The surface covered by this nanobody is a hydrophobic hollow on the FKBP-type prolyl isomerase domain of trigger factor from Mesorhizobium japonicum, lined with aromatic side chains and bordered by loops. Every structure and effect described here came from computer prediction, and none was checked by experiment.

Target sequence: GDRVSIDYVGKIDGEAFAGGAGTDQLLVLGSKEFIPGFEDQLIGTKAGDEKQVTVTFPENYQAAHLAGKEATFDVTVKEVSKPGEL

Starting nanobody: QVQLQESGGGLVQAGGSLRLSCAASGRTDIIAVMGWFRQAPGKEREFVAAIRRHDDDTNYADSVKGRFTISRDNAKNTVYLQMNSLKPEDTAVYYCAAKRSDGVIAEFNYWGQGTQVTVSS

Predicted starting complex, target first:
Amino acid sequence: GDRVSIDYVGKIDGEAFAGGAGTDQLLVLGSKEFIPGFEDQLIGTKAGDEKQVTVTFPENYQAAHLAGKEATFDVTVKEVSKPGEL
Amino acid sequence: QVQLQESGGGLVQAGGSLRLSCAASGRTDIIAVMGWFRQAPGKEREFVAAIRRHDDDTNYADSVKGRFTISRDNAKNTVYLQMNSLKPEDTAVYYCAAKRSDGVIAEFNYWGQGTQVTVSS
Repeated sequence: GDRVSIDYVGKIDGEAFAGGAGTDQLLVLGSKEFIPGFEDQLIGTKAGDEKQVTVTFPENYQAAHLAGKEATFDVTVKEVSKPGEL
Repeated sequence: QVQLQESGGGLVQAGGSLRLSCAASGRTDIIAVMGWFRQAPGKEREFVAAIRRHDDDTNYADSVKGRFTISRDNAKNTVYLQMNSLKPEDTAVYYCAAKRSDGVIAEFNYWGQGTQVTVSS
């Protein structure tokens, strides 16, 4: 997959939570780098797109206070690069 | 991209100690977090400990707090898990793991082959 750079702000029950925001996060779509369900909602996006992504954290997630919780992320796609372009 | 190799597992008596090591190779510059998971027979793999490369911030599962310590050597791209006061319930295959991002949306996606730790009573 494509390499993406994104900003995001996550909320649970309408409230932003500690550690739930990120900027300039570099991840590769299709590489299992995202929590389940997150990257599917970014397929086909391009630089400048804004998307609201809803996921549920895995039950065995490493932060127990987030495990099994549904979160909504406001995502800004900043850059999309094809494999091998950098 | 990134390869992880564990070492240091073995058989130990209850109350004893072991130190696990995990060496990262390949594109180690992309790693933001390294850590340890474990899987006992018949159970799901569970988180044990992690360390963030940027600031050495650590996180532990409640079941190991006070007994296990994660540390690292950035010059060698190696992390360690010092396991003290071992109990039979710590018996598991221990996996080294890594992820590119410390963000909450990131999952551990690089895994070692695992090392067996057996704690006898």

Numbering runs sequentially along each chain, without an antibody scheme. At the start, CDR3 supplied most of the interface. Its V104 and I105 sat among the target's aromatic rings, while R100, E107 and N109 met the target loop running from S31 to I35. Framework residue F47 rested on target Q62. Each round made replacements in the baseline, the best design up to that point.

The first round tried V104→I/F108→Y. Binder V104 had packed against target Y8, G20, F57, Y61 and F73, its backbone hydrogen-bonding to Y8 and Y61, whereas binder F108 only grazed target Q62. Predicted affinity was lower, and the variant had no reliable pose. An extra carbon may have crowded the valine's site, although the new hydroxyl at 108 could also have been responsible.

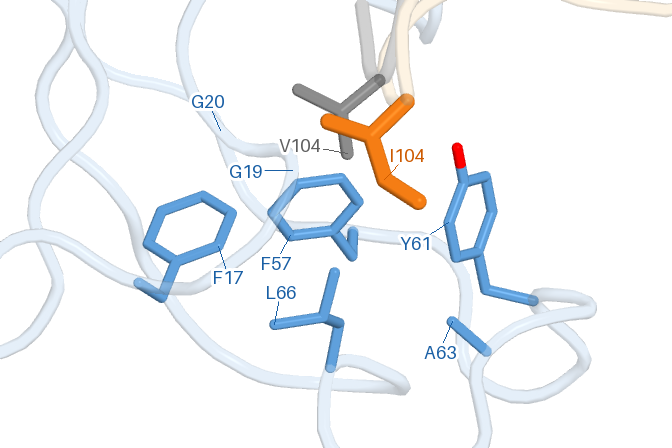
V104→I near target F17, F57, Y61 and L66, with the old side chain gray, the new one orange and target residues blue. These views use one predicted model apiece and draw its polar contacts as dashes; the text goes by what most predictions agree on, which may be fewer bonds.

Next came R100→K/F108→Y. The binder's arginine had formed a salt bridge with target E33 while lying near the like-charged target R3, and F108 had been at the fringe of target Q62. The modelled interface deteriorated sharply, leaving no trustworthy placement. Lysine keeps the charge but offers fewer hydrogen-bonding directions; whether that mattered more than the tyrosine was unresolved.

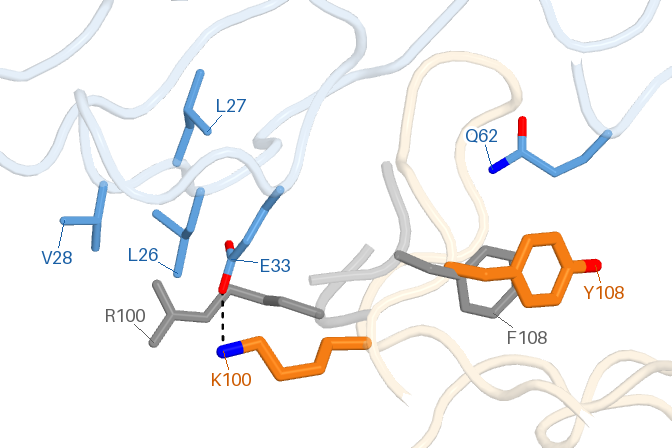
R100→K/F108→Y with target L26, L27, V28, E33 and Q62.

In S101→W/I105→R, the binder's serine had hydrogen-bonded to target Q25. Its isoleucine had packed on target Y8, L27, F34, F38 and F73 and paired backbone to backbone with target I35. The combination was computed to be unfavorable, and its pose was uncertain. Burying a charge among those rings would probably be costly, as might a bulky indole in place of serine.

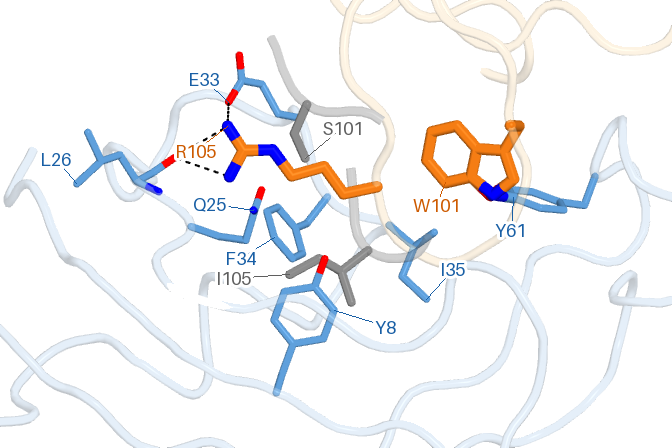
S101→W/I105→R with target Y8, Q25, F34, I35 and Y61.

I105→L/N109→K changed the same pocket residue along with a binder asparagine that had touched target K32 and E33 and hydrogen-bonded to the backbone of target S31. Predicted affinity fell, with no dependable structure to inspect. Leucine is as hydrophobic as isoleucine but branches further out, so a poorer fit was one possibility.

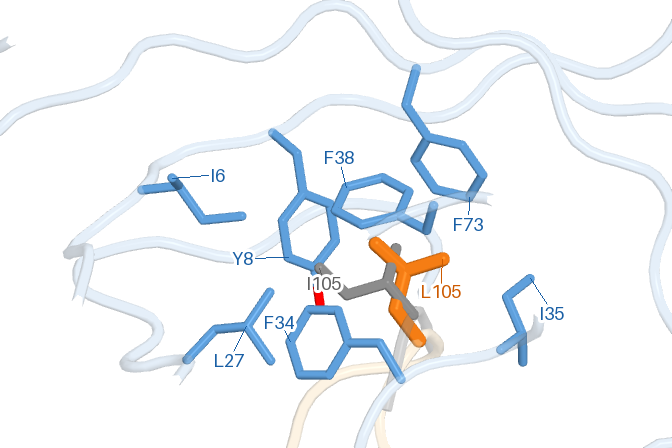
I105→L among target I6, Y8, L27, F34, F38 and F73.

The fifth round, I105→L/Y110→F, paired that replacement in the hollow with one at a binder tyrosine that scarcely reached target E33. The modelled interface deteriorated, and the binder could not be placed with confidence. Since leucine had now failed beside two different partners, side-chain shape at 105 became a likelier explanation, though it had not been tested alone.

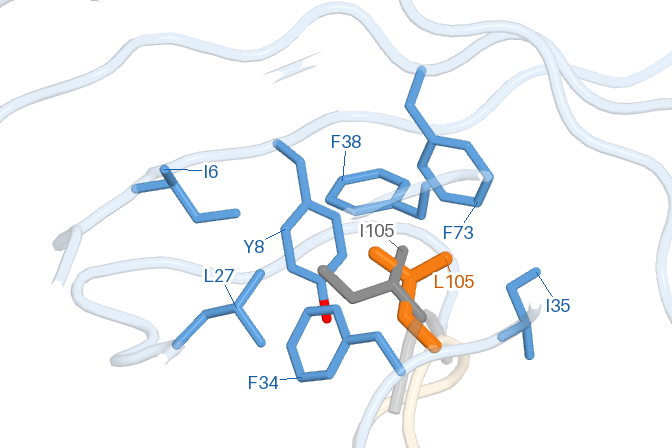
I105→L with target Y8, F34, I35, F38 and F73.

V104→T/I105→W altered both binder residues in the hollow, one facing target F57 and Y61, the other target F34 and F38. This was computed to be strongly unfavorable and yielded no credible pose. Threonine would bring a hydroxyl into nonpolar surroundings, and tryptophan may have exceeded the available room.

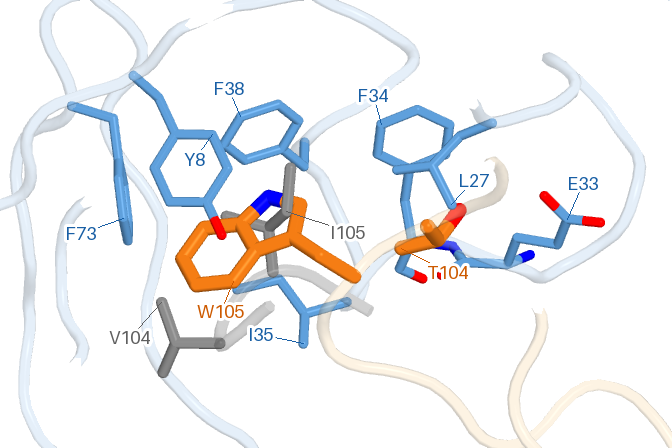
V104→T/I105→W laid onto the earlier design's pose, with target Y8, L27, F34, F38 and F73.

N59→R/R100→Y involved a CDR2 asparagine in marginal contact with target Q62 and the CDR3 arginine paired with target E33. Predicted affinity was lower, and the binding mode remained unsettled. Tyrosine cannot form the salt bridge, but the long new side chain at 59 might equally have interfered.

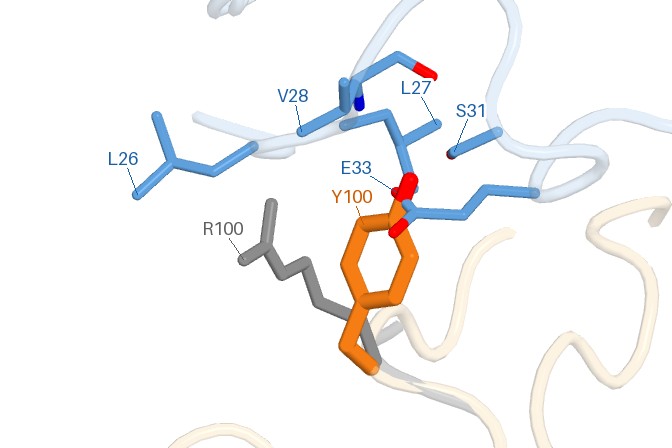
R100→Y laid onto the earlier design's pose, near target L26, L27, S31 and E33.

With K99→R/G103→N, both original binder residues had been peripheral, the lysine brushing target Q62 and the glycine target Y8 and Q25. The modelled interface deteriorated greatly, and no reliable pose emerged. Such slight contacts did not explain the loss; a disturbed CDR3 conformation was conceivable.

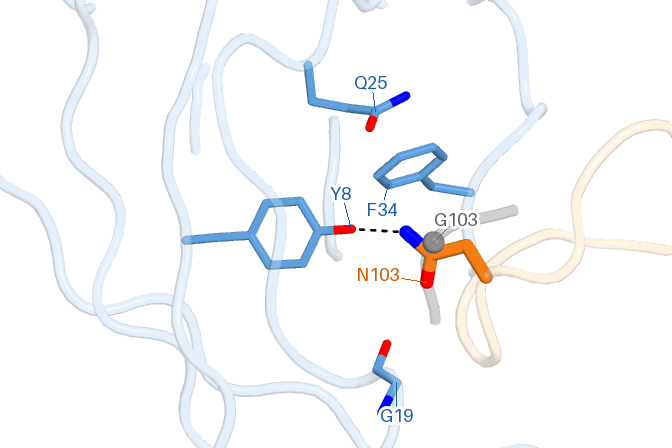
G103→N beside target Y8, G19, Q25 and F34.

R100→K/N109→Q made two conservative replacements at binder residues flanking target E33, of which N109 had also bonded to the backbone of target S31. They were computed to be unfavorable, again without a convincing pose. Both preserve the general chemistry while shifting the hydrogen-bonding atoms, which may have spoiled their alignment with the target loop.

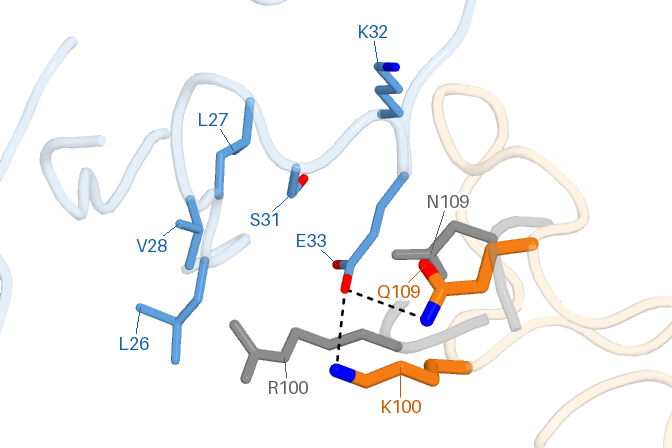
R100→K/N109→Q with target L26, S31, K32 and E33.

The tenth round introduced A106→Y/E107→R. The binder's alanine had made only glancing contact with target E33, I35 and Q62. Its glutamate had packed on target F34 and I35 and shared a backbone hydrogen bond with target E33. Predicted affinity was much higher, and this design became the baseline.

Y106 packed on target F34 and hydrogen-bonded to target Q25. R107 kept the glutamate's contacts and added hydrogen bonds to the backbone of target K32 and F34. Binder K99 now bonded to target Q62, and binder R100 to the backbone of target L26. In exchange, binder S101, V104 and I105 lost their respective links to target Q25, Y8 and L27. Tyrosine probably covered surface that alanine had left open, while arginine could donate to backbone carbonyls and removed a negative charge near target E33. Their separate shares could not be told.

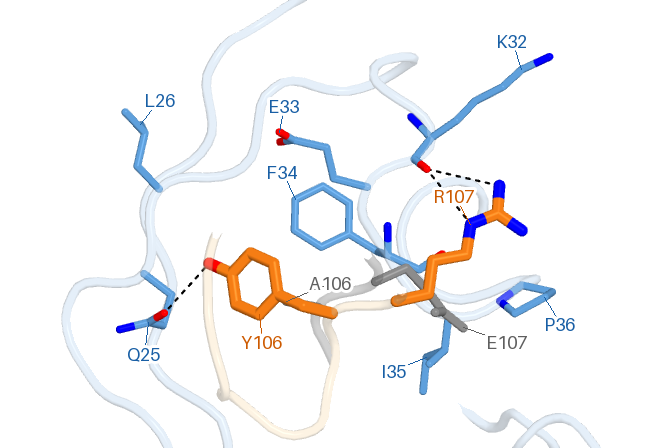
A106→Y/E107→R with target Q25, K32, E33, F34 and I35.

On that baseline came R100→S/I105→F. Binder R100 had engaged target E33 and the backbone of L26, and binder I105 had lain against target Y8, F34, F38 and F73. The modelled interface deteriorated severely, with no pose firm enough to interpret. Serine gave up the arginine's charge and reach just as the pocket had to take a larger side chain, and either or both could have mattered.

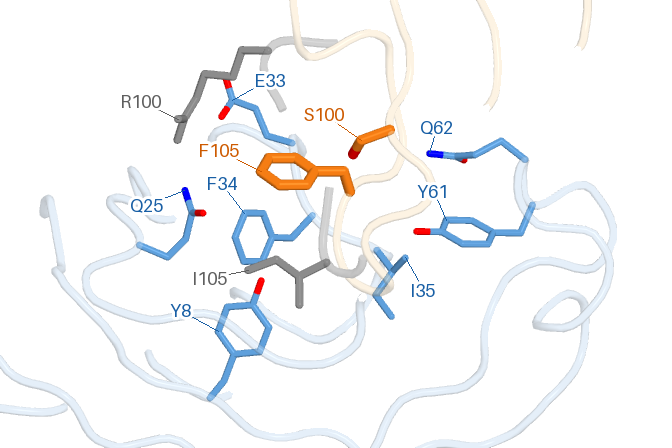
R100→S/I105→F with target Y8, Q25, E33, F34, I35 and Y61.

R100→S/I105→L replaced the same two binder residues, the salt-bridging arginine and the isoleucine in the aromatic hollow. Predicted affinity dropped steeply, and the placement was again doubtful. Leucine's earlier showing made it suspect, but the serine shared with the preceding round suggested that this baseline might also depend on R100.

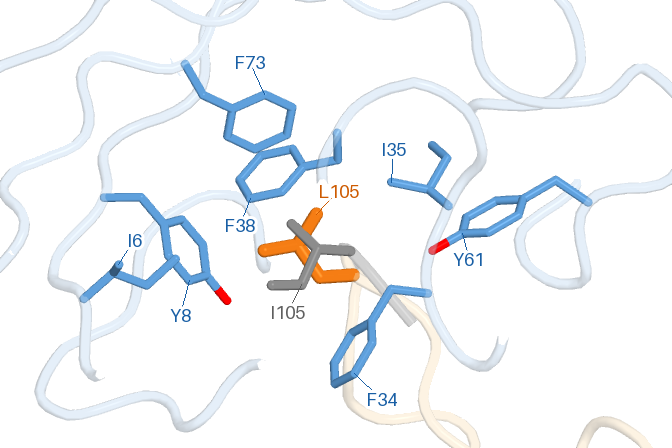
I105→L with target I6, Y8, F34, F38, Y61 and F73.

G103→T/I105→F combined a replacement at the binder glycine, which skimmed target Y8 and Y61, with one at the isoleucine packed on target Y8, F34, F38 and F73. The pair was computed to be favorable and was carried forward as the baseline.

F105 kept the isoleucine's contacts, including the backbone bond to target I35, and also packed on target L27 and I35. T103 only grazed target Y8 and Q25, while binder Y106 gained contact with target E33. Binder N59 and R100 lost their bonds to the backbone of target Q62 and L26, and binder V104 left target G20. A phenyl ring plausibly filled the hollow more completely. Its earlier failure beside S100 meant that context mattered, however, and T103 may have helped by shaping the loop.

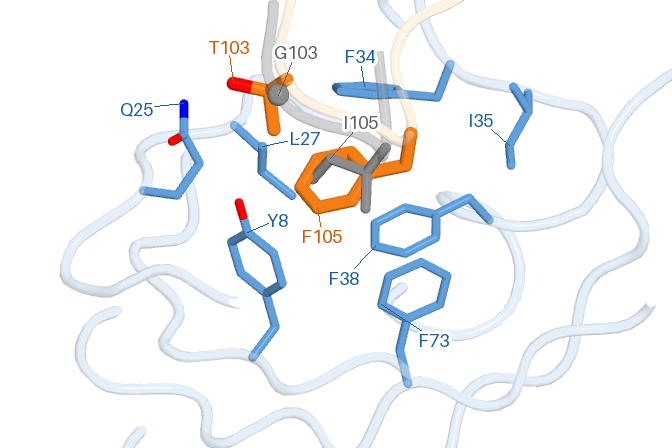
G103→T/I105→F with target Y8, Q25, L27, F34, F38 and F73.

R100→S/N109→K then changed two binder residues that both packed on target E33, the arginine also forming a salt bridge. Predicted affinity was essentially unchanged, so the baseline was kept. S100 hydrogen-bonded to target E33, K109 packed on it and bonded to the backbone of target S31, and binder T103 settled against target Q25. The salt bridge was thus dispensable in this setting, perhaps because the lysine restored a positive charge nearby.

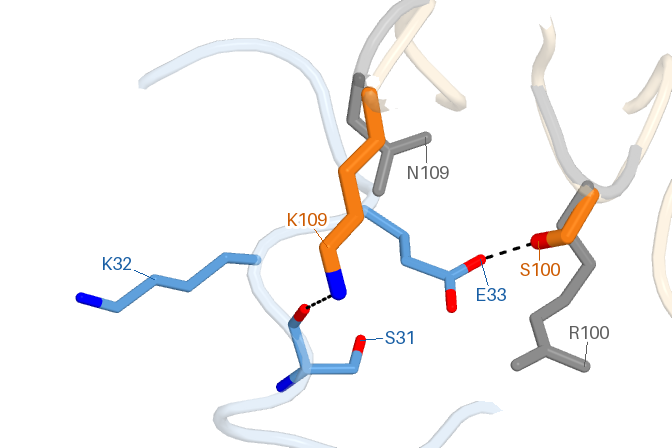
R100→S/N109→K with target S31, K32 and E33.

In R52→E/R100→S, the CDR2 arginine had no consistent target contact, while the CDR3 arginine was paired with target E33. The result was computed to be highly unfavorable. E52 touched target Q62 and A63 and bonded to the A63 backbone, but S100 had no steady partner. Binder F37 lost its packing on target N60, and binder F108 on target Q62. Removing two positive charges and adding a negative one may have suited this acidic domain poorly.

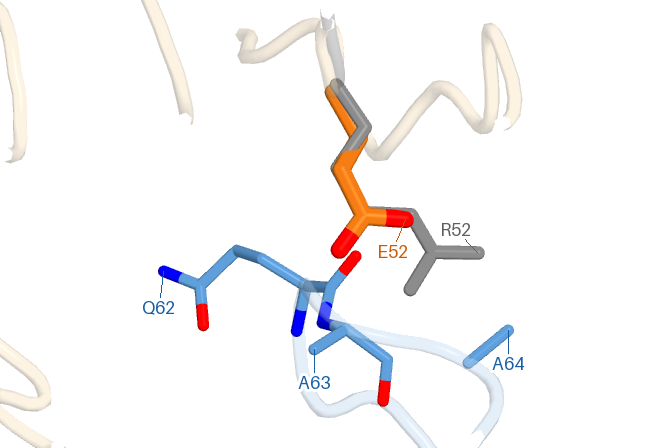
R52→E near target Q62, A63 and A64, with the old binder laid onto the new pose.

V104→P/F105→I returned to the hollow, where binder V104 had packed on target F57 and F73 and bonded through its backbone to target Y61, and binder F105 had reached from target Y8 to F38. The modelled interface deteriorated markedly and lost any well-defined pose. Proline lacks an amide hydrogen and restricts the backbone, so it may have distorted the loop tip, while isoleucine gave up the ring's broader coverage.

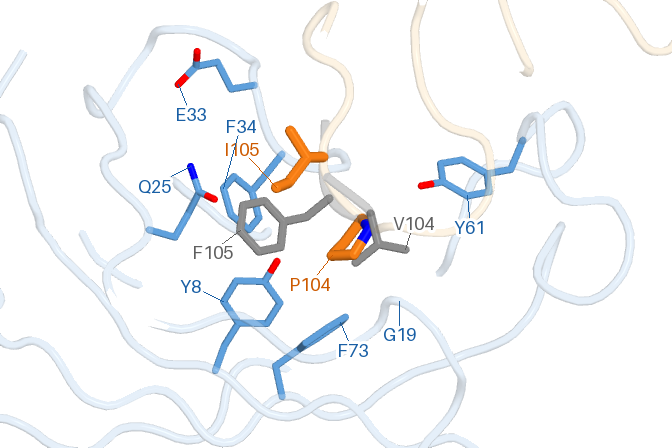
V104→P/F105→I with target Y8, G19, F34, Y61 and F73.

R52→E/N109→K replaced the CDR2 arginine, which lay clear of the target, and the CDR3 asparagine resting on target E33. Predicted affinity was far lower. K109 nevertheless formed a salt bridge with target E33 and a bond to the backbone of target S31, and binder R107 gained packing on E33. E52 made no steady contact, and binder F37 again left target N60. The contacts hardly accounted for so large a loss. E52, common to two steep declines, was the likelier cause, perhaps through charge or indirect support of CDR3.

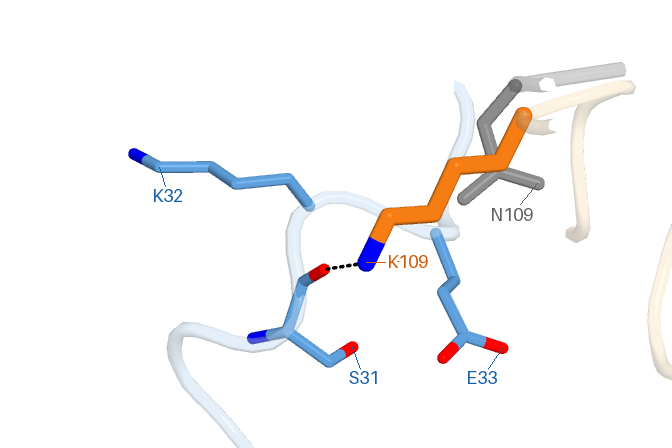
N109→K with target S31, K32 and E33.

R100→S/F105→L exchanged the binder's partner for target E33 and the ring that filled the hollow. This was computed to be very unfavorable. S100 hydrogen-bonded to target E33, and L105 kept target Y8, F38, F73 and the I35 backbone bond, but no longer packed on L27, F34 or I35. Binder R107 also lost its packing on target I35. New contacts from binder N59 to the target Q62 backbone and from binder V104 to target Y61 did not compensate. Leucine probably underfilled the pocket, although the missing salt bridge may have contributed.

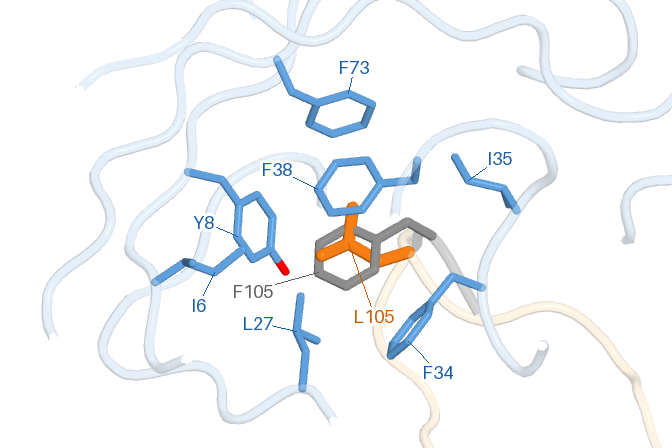
F105→L among target I6, Y8, L27, F34, I35, F38 and F73.

The best design overall came from the thirteenth round and carried G103→T/I105→F/A106→Y/E107→R. Its predicted affinity was much higher than that of the start, with moderate confidence in the modelled interface.

Final nanobody: QVQLQESGGGLVQAGGSLRLSCAASGRTDIIAVMGWFRQAPGKEREFVAAIRRHDDDTNYADSVKGRFTISRDNAKNTVYLQMNSLKPEDTAVYYCAAKRSDTVFYRFNYWGQGTQVTVSS

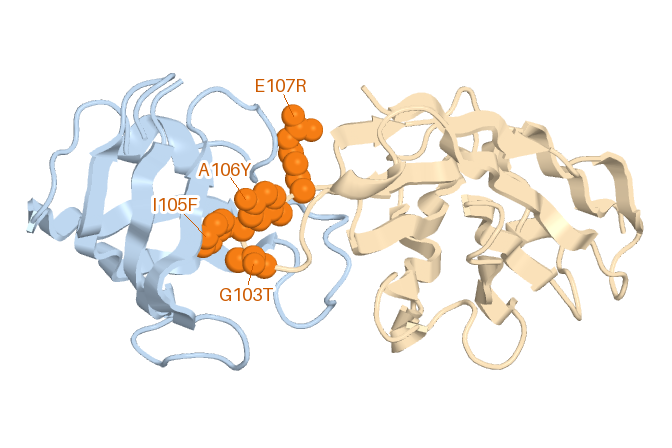
The whole final complex, with the target pale blue, the binder pale orange and side chains that differ from the start as orange spheres.

For this target, the predictions favored a hydrophobic CDR3 tip in the aromatic hollow. That meant valine at binder 104 against target F57 and F73, and phenylalanine at 105, accompanied by T103, against target Y8, L27, F34, I35, F38 and F73. Backbone hydrogen bonds to target E33, I35 and Y61 held the loop in place. At the rim, they favored the pairing of an aromatic residue at binder 106, over target L27, E33 and F34, with an arginine at 107 that bonded to the backbone of target K32 and F34. A positive charge near target E33, supplied by binder R100 or possibly K109, also appeared useful. On the other side, binder F37, R45, F47, K99 and F108 met target N60 and Q62.

The predictions argued against leucine, tryptophan or arginine at binder 105, against isoleucine, threonine or proline at 104, and against glutamate at 52 or tyrosine at 108. Because every replacement was made as part of a pair, these preferences remain inferences, best supported where the same result recurred with different partners.